Scientist: What is the target, and where does the binder sit on it?

Colleague: It is a DUF424 family protein from Candidatus Nanopusillus sp. The site is mostly strands, with adjoining loops and a short stretch of helix. All structures and binding effects here are computed estimates that only experiments could confirm.

Scientist: The target sequence is: MRAYINIYESLQGKIITLCDEELLGRTIKQSDMKYNIGEFYKGELVNLSKVDKEFFEDVSSIHAIGKNVIKRLLDIGIINREDLNKVRYIGDVPILLIFYV

The starting minibinder, 89 residues long, is: DKEEKIAKFFLDTFEEALEEIVENEEIRKSKKNLVEAIYKEFLNIEKELKGKNAIEILKELFDLVLLLFGIPPKRYKRIKKRFEKVIEQ

The two are predicted to dock like this:
């Protein structure tokens, strides 16, 4: 499983975006509202099996779109079961935003 | 400075909308906290972003928040047009 991963460095820490490979560039819809998954999530395409806990050292926020990236975050212990309550669905696309400050 | 002005408009627009459409105070506060977090995050990275790229990312975040907010369709269209007008100035 591959995903696009982007990192924005700030004085407060790393802002990390993760987007399932098949979702980047897609427009997701709900009613009359549309959202195109684009530049914010545009990053390096990586194998999720190589994304481990140390990657998130000094993280200040996580922006995750897609079931595979969210599952990986859960599998490696970056998020827990209670964080899954914060997942929002637009259509069949799960979205998770976490801010650590 | 233009990016900061646009980001402030984003924050103010959503706070105004929340007061008009969300009666439950805990839900309103939760949604307000999300918008404020995104606003502050954008300000923290904008000096790494320049010109078109920063504005495109702000537009993307604005659209995402509108979608997650569940704004009624007619209010969504009005807010979107106002935001795009501010961006073009």
């Amino acid at each position: 499983m591959r995903a696009y991963i982007n990192i924005y460095e700030s004085l407060q820490g790393k802002i990390i975006t993760l987007c399932d490979e098949e979702l980047l560039g897609r427009t997701i819809k709900q009613s009359d509202m549309k959202y195109n998954i684009g530049e914010f999530y545009k990053g390096e395409l990586v194998n999720l099996s190589k994304v481990d806990k140390e990657f998130f050292e000094d993280v200040s926020s996580i922006h995750a779109i897609g079931k595979n990236v969210i599952k990986r975050l859960l599998d490696i212990g970056i998020i827990n079961r209670e964080d899954l309550n914060k997942v929002r669905y637009i259509g069949d696309v799960p979205i998770l935003l976490i801010f650590y400050v | 400075d233009k990016e900061e002005k646009i980001a402030k408009f984003f924050l103010d627009t959503f706070e105004e909308a929340l007061e008009e459409i969300v009666e439950n105070e805990e839900i309103r506060k939760s949604k307000k906290n999300l918008v404020e977090a995104i606003y502050k995050e954008f300000l923290n990275i904008e000096k790494e972003l320049k010109g078109k790229n920063a504005i495109e990312i702000l537009k993307e975040l604005f659209d995402l928040v509108l979608l997650l907010f569940g704004i009624p369709p007619k209010r969504y269209k009005r807010i979107k047009k106002r935001f795009e007008k501010v961006i073009e100035q």

How do they meet?

Colleague: The binder's second helix lies against target Tyr8, Ile15, His63 and Phe99, while its third covers target Met33, Tyr35 and Phe40. Each round makes swaps in the parent, the best design so far.

Scientist: Is the I57F variant predicted to bind better than the parent, worse, or the same?

Colleague: Far worse. Binder Ile57, in the third helix, rests against target Glu39 and Phe40. With phenylalanine, no reliable bound arrangement emerges. Both side chains are hydrophobic, so the larger, flat ring may simply be a poor fit.

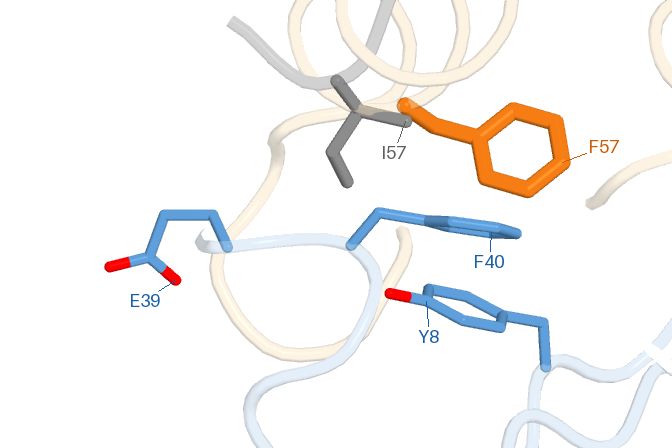
I57F beside target Tyr8, Glu39 and Phe40, with the old side chain gray, the new one orange and target residues blue. Dashes in these pictures mark polar contacts in a single prediction; the description keeps to bonds found in a majority of the models.

Scientist: Is L61E likely to hurt the interaction?

Colleague: Yes, binding is predicted to weaken. Binder Leu61, a turn further along, touches target Phe40. Glutamate instead hydrogen-bonds to target His63, and binder Asn44 loses its bond to target Gln12. The new bond probably cannot repay the cost of putting a charge in a hydrophobic spot.

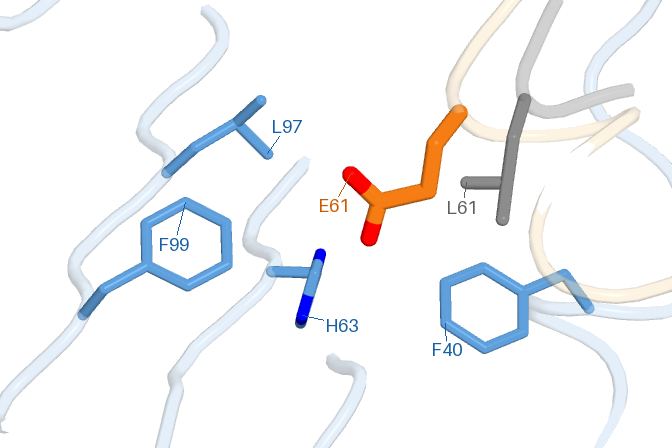
L61E among target Phe40, His63, Leu97 and Phe99.

Scientist: Say we put A37K and E48N into the second helix. Gain, loss, or no real change?

Colleague: No real change is predicted, so the parent stays. Binder Lys37 meets target Phe99 as alanine does, while Asn48 only grazes target Glu9, which glutamate packs against. Binder Lys52 gains hydrogen bonds to target Tyr8 and the Glu39 backbone, without a net benefit.

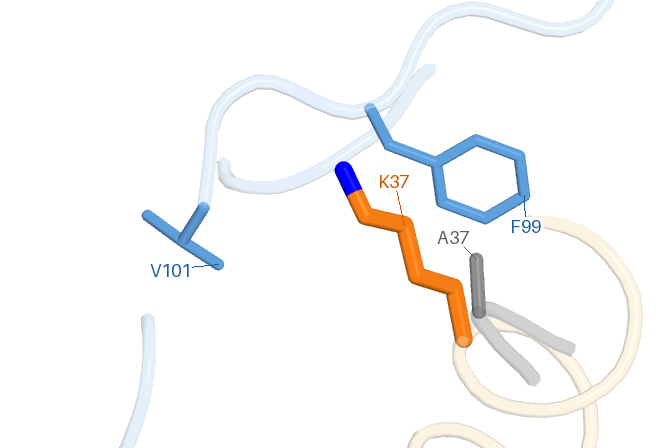
A37K near target Phe99 and Val101.

Scientist: With A37L, E48R and E60V together, is binding better, worse, or the same?

Colleague: Far worse in the prediction, with no dependable placement of the binder. In the parent's third helix, Glu60 hydrogen-bonds to target Tyr35 and the backbone of Gly38, Glu39 and Phe40. Valine's side chain cannot do that, making it a plausible culprit, though the other swaps may contribute.

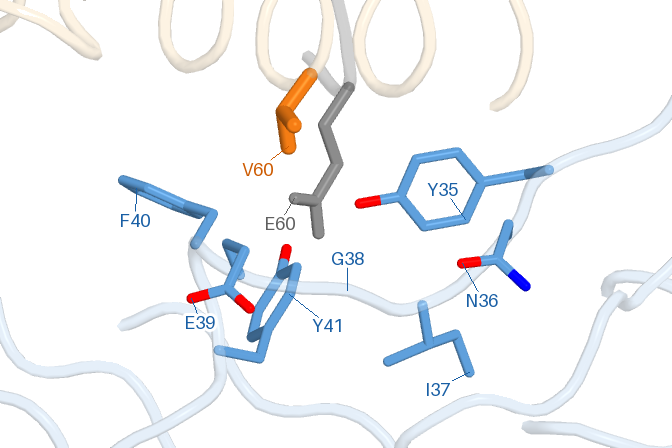
E60V beside target Tyr35, Gly38, Glu39 and Phe40.

Scientist: Would N44F with E48D be likely to hurt?

Colleague: No, predicted binding stays about the same, and neither swap is kept. Binder Phe44 trades asparagine's hydrogen bond to target Gln12 for packing on Leu11 and Gln12, plus a backbone bond to Leu11. The shorter binder Asp48 loses target Glu9, which binder Glu46 picks up. These exchanges seem to cancel.

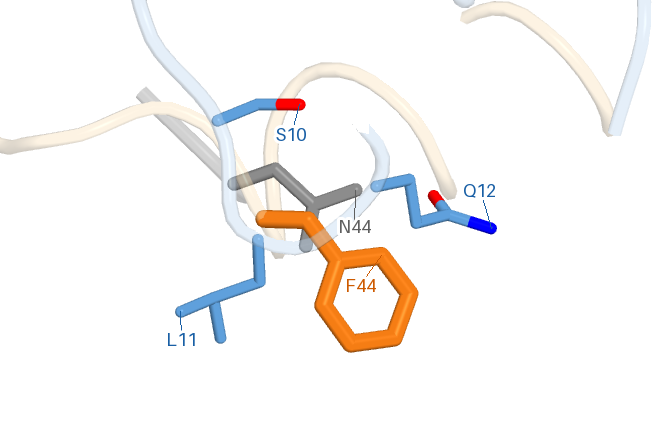
N44F beside target Ser10, Leu11 and Gln12.

Scientist: Suppose we introduce A37L, E60R and L67Q. Gain, loss, or no real change?

Colleague: A large predicted loss, leaving no trustworthy picture of the complex. Arginine reverses the charge of binder Glu60, and glutamine makes position 67 polar where the parent's leucine nestles among target Gln30, Met33, Tyr35 and Ile90. Either could be damaging, but the swaps are not separated.

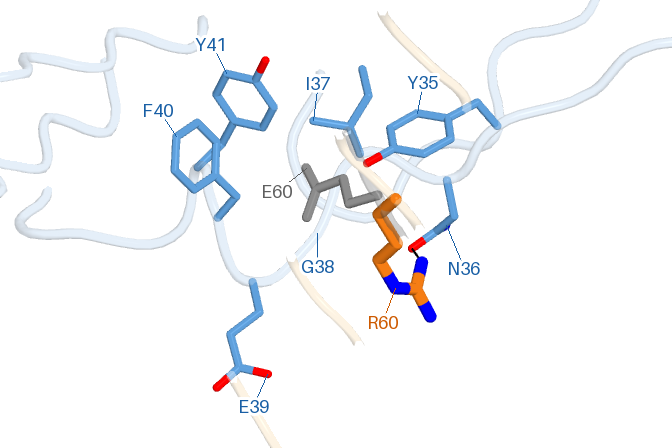
E60R near target Tyr35, Gly38, Glu39 and Phe40.

Scientist: Does L64E with L67H come out better, worse, or the same?

Colleague: Far worse, by the calculation. In the parent, Leu64 lies on target Tyr35 and Ile95, next to Leu67 on the third helix. The variant's contacts are too uncertain to describe, but replacing both leucines with polar side chains probably spoils a hydrophobic strip.

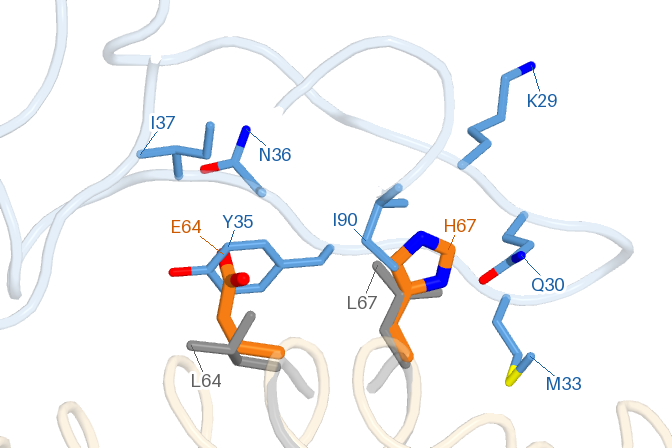
L64E and L67H, overlaid on the parent's pose, near target Gln30, Met33, Tyr35 and Ile90.

Scientist: Is the pair I38E and E41H likely to harm binding?

Colleague: Yes, it is expected to. In the second helix, binder Glu41 hydrogen-bonds to target Ser61 and His63. In the variant, Glu38 takes over those bonds and still touches target Phe99, while His41 bonds to target Gln12 and Ser60. Moving the carboxylate into an isoleucine's place may be costly, though neither swap is isolated.

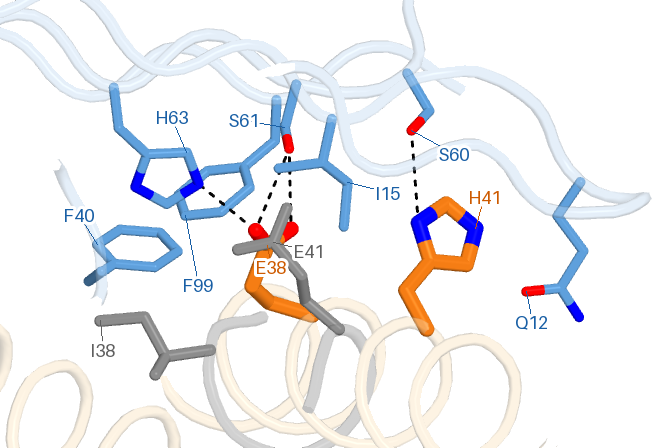
I38E and E41H among target Gln12, Ser60, Ser61, His63 and Phe99.

Scientist: Say we make E41D alone. Gain, loss, or no real change?

Colleague: A predicted gain, and this becomes the parent. Binder Asp41 keeps the bonds to target Ser61 and His63 and the contact with Ile15, and now packs against Phe99 rather than His63. Binder Ile38 reaches target Leu97, and binder Lys52 bonds to target Tyr8 and the Glu39 backbone. Aspartate offers the same charge on a shorter arm, perhaps letting the helix settle better.

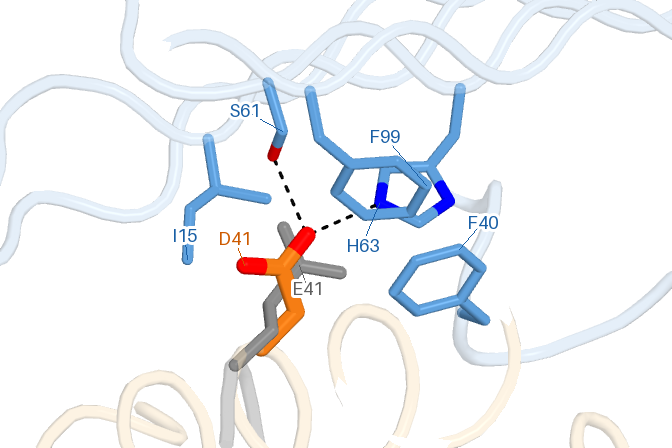
E41D among target Ile15, Ser61, His63 and Phe99.

Scientist: Is E48Q with F69M better than this parent, worse, or the same?

Colleague: Better, as modelled, and both carry forward. Binder Glu48 now only brushes target Tyr8 and Glu9, whereas Gln48 packs against both and hydrogen-bonds to the Glu9 backbone. Removing a negative charge beside a glutamate plausibly helps. Binder position 69, in the third helix, hardly reaches target Arg88 either way, but its contribution cannot be excluded.

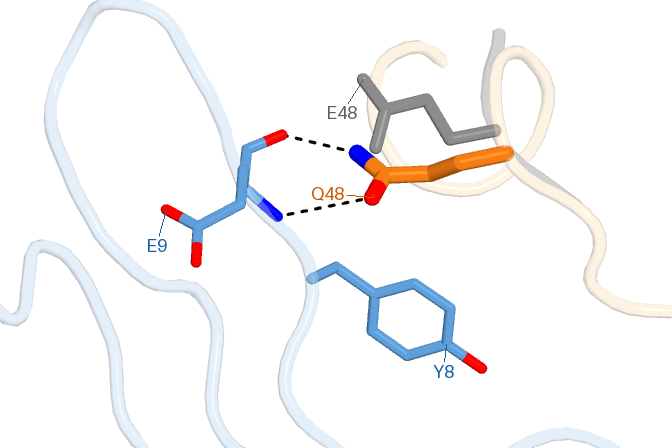
E48Q beside target Tyr8 and Glu9.

Scientist: Are P72M and P73E likely to hurt?

Colleague: Yes, predicted binding drops. Binder position 72, in a loop, makes no lasting target contact with either residue. At the start of the fourth helix, Pro73 skims target Ser31, while Glu73 sits against the like-charged target Asp32. Repulsion could be responsible, as could losing the prolines' rigidity.

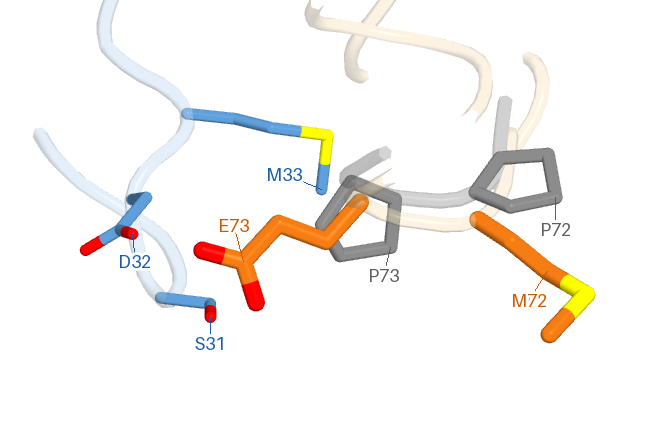
P72M and P73E near target Ser31, Asp32 and Met33.

Scientist: Suppose we make D41Q. Gain, loss, or no real change?

Colleague: A predicted loss. Binder Gln41 still bonds to target Ser61 and His63, but binder Ile38 shifts from target Leu97 to Phe99, and binder Asn44 loses its packing on target Ser10 and Ile15. Glutamine and glutamate both trail aspartate, which suggests that length matters here.

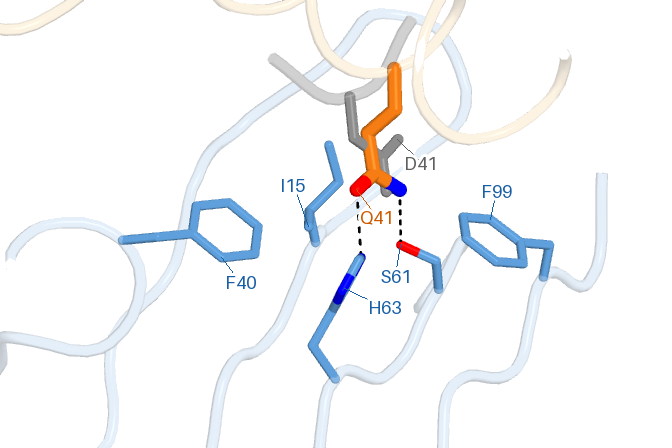
D41Q among target Ile15, Ser61, His63 and Phe99.

Scientist: With E60P and I71Y, is the design better, worse, or the same?

Colleague: Far worse in predicted binding. Binder Pro60 still touches target Tyr35 but loses all of glutamate's hydrogen bonds, and proline can also distort a helix. Binder loop position 71 only grazes target Met33 before and after, so position 60 is the likelier cause.

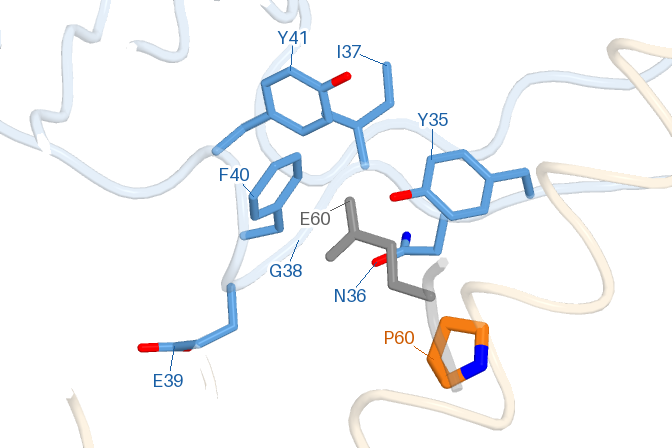
E60P beside target Tyr35, Gly38, Glu39 and Phe40.

Scientist: Would I57Q be likely to harm the interaction?

Colleague: Yes, the computed loss is large. Binder Gln57 keeps contact with target Glu39 but loses Phe40, and binder Lys52 gives up its hydrogen bonds to the target. Taken with I57F, this suggests that the spot needs both hydrophobic character and something like isoleucine's shape.

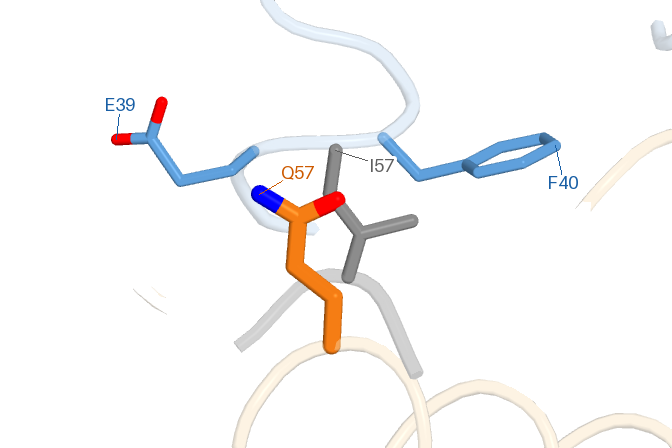
I57Q beside target Glu39 and Phe40.

Scientist: Say we combine E36K, K40R and N53K. Gain, loss, or no real change?

Colleague: A predicted gain, giving a new parent. In the third helix, binder Asn53 has a backbone hydrogen bond with target Glu39, whereas Lys53 packs against that glutamate and forms a salt bridge. In the second helix, position 36 has no stable target contact either way, and Arg40 loses lysine's contact with target Gln12. The salt bridge is the most visible explanation, though it is not tested alone.

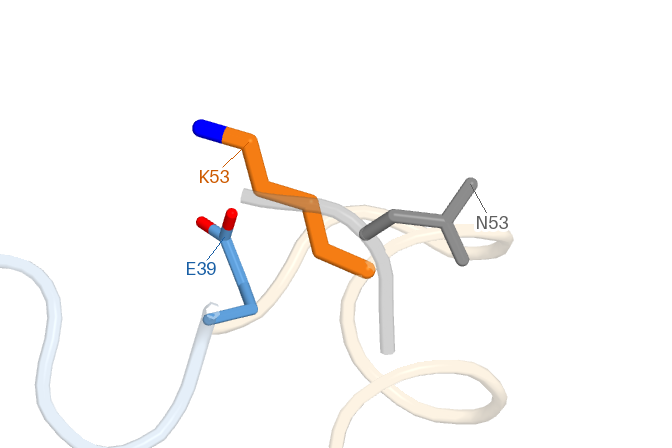
N53K beside target Glu39.

Scientist: Is L66K better, worse, or the same?

Colleague: Worse, according to the prediction. Binder Leu66, in the third helix, scarcely meets target Met33. Lysine packs against it and adds a hydrogen bond to the target's Lys34 backbone, so the contacts do not explain the decline.

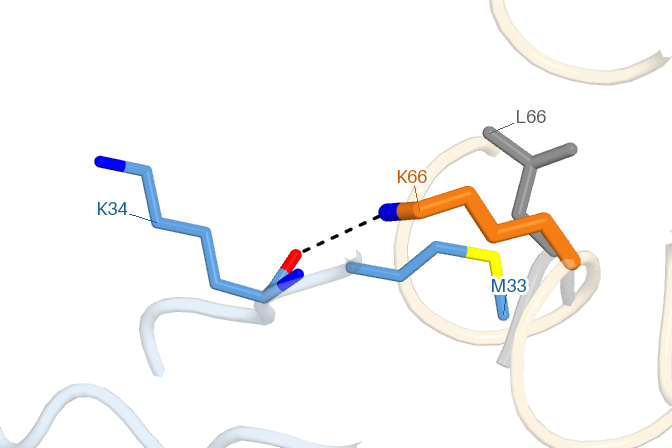
L66K near target Met33 and Lys34.

Scientist: Is I71T likely to hurt?

Colleague: Yes, weaker binding is expected. This binder loop residue makes only glancing contact with target Met33, whether isoleucine or the smaller, more polar threonine. The interface offers no clear reason.

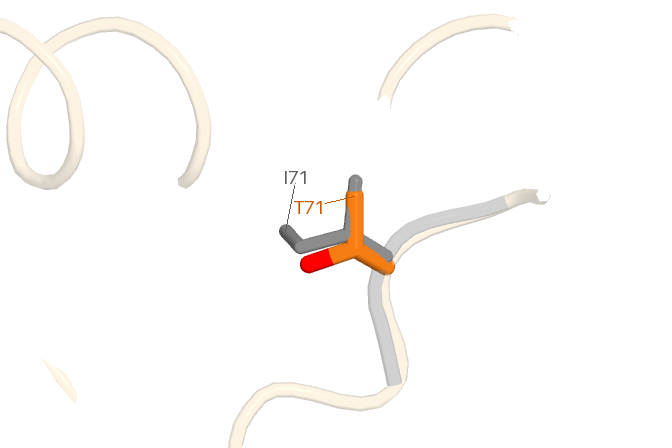
A close-up of I71T in the binder.

Scientist: Which design comes out best overall?

Colleague: The one carrying E36K, K40R, E41D, E48Q, N53K and F69M. It is predicted to bind far better than the start, with a confidently modelled interface. Its sequence is: DKEEKIAKFFLDTFEEALEEIVENEEIRKSKKNLVKAIYRDFLNIEKQLKGKKAIEILKELFDLVLLLMGIPPKRYKRIKKRFEKVIEQ

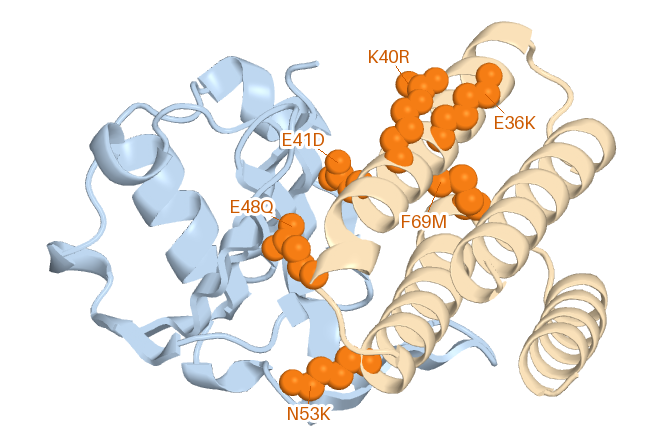
The whole final complex, with the target pale blue, the binder pale orange and side chains that differ from the start as orange spheres.

Scientist: What does this target want from a binder?

Colleague: The predictions favor a hydrophobic face on the third helix, with binder Ile57 and Leu61 on target Phe40, and binder Leu64 and Leu67 around target Tyr35. Beside them, binder Glu60 bonds to target Tyr35 and the backbone from Gly38 to Phe40. Every variant replacing it fares far worse, though always with other swaps present.

On the second helix, they favor a short carboxylate at position 41 for target Ser61 and His63, flanked by hydrophobic Ile38 and Ile45. With less certainty, they favor neutral glutamine at 48 beside target Glu9, and lysine at 53 opposite target Glu39.

They argue against a bulky ring or a polar amide at binder position 57, charges in the hydrophobic face, and possibly an acid near target Asp32. They also favor keeping binder Leu66 and Ile71, even though both make little contact with the target.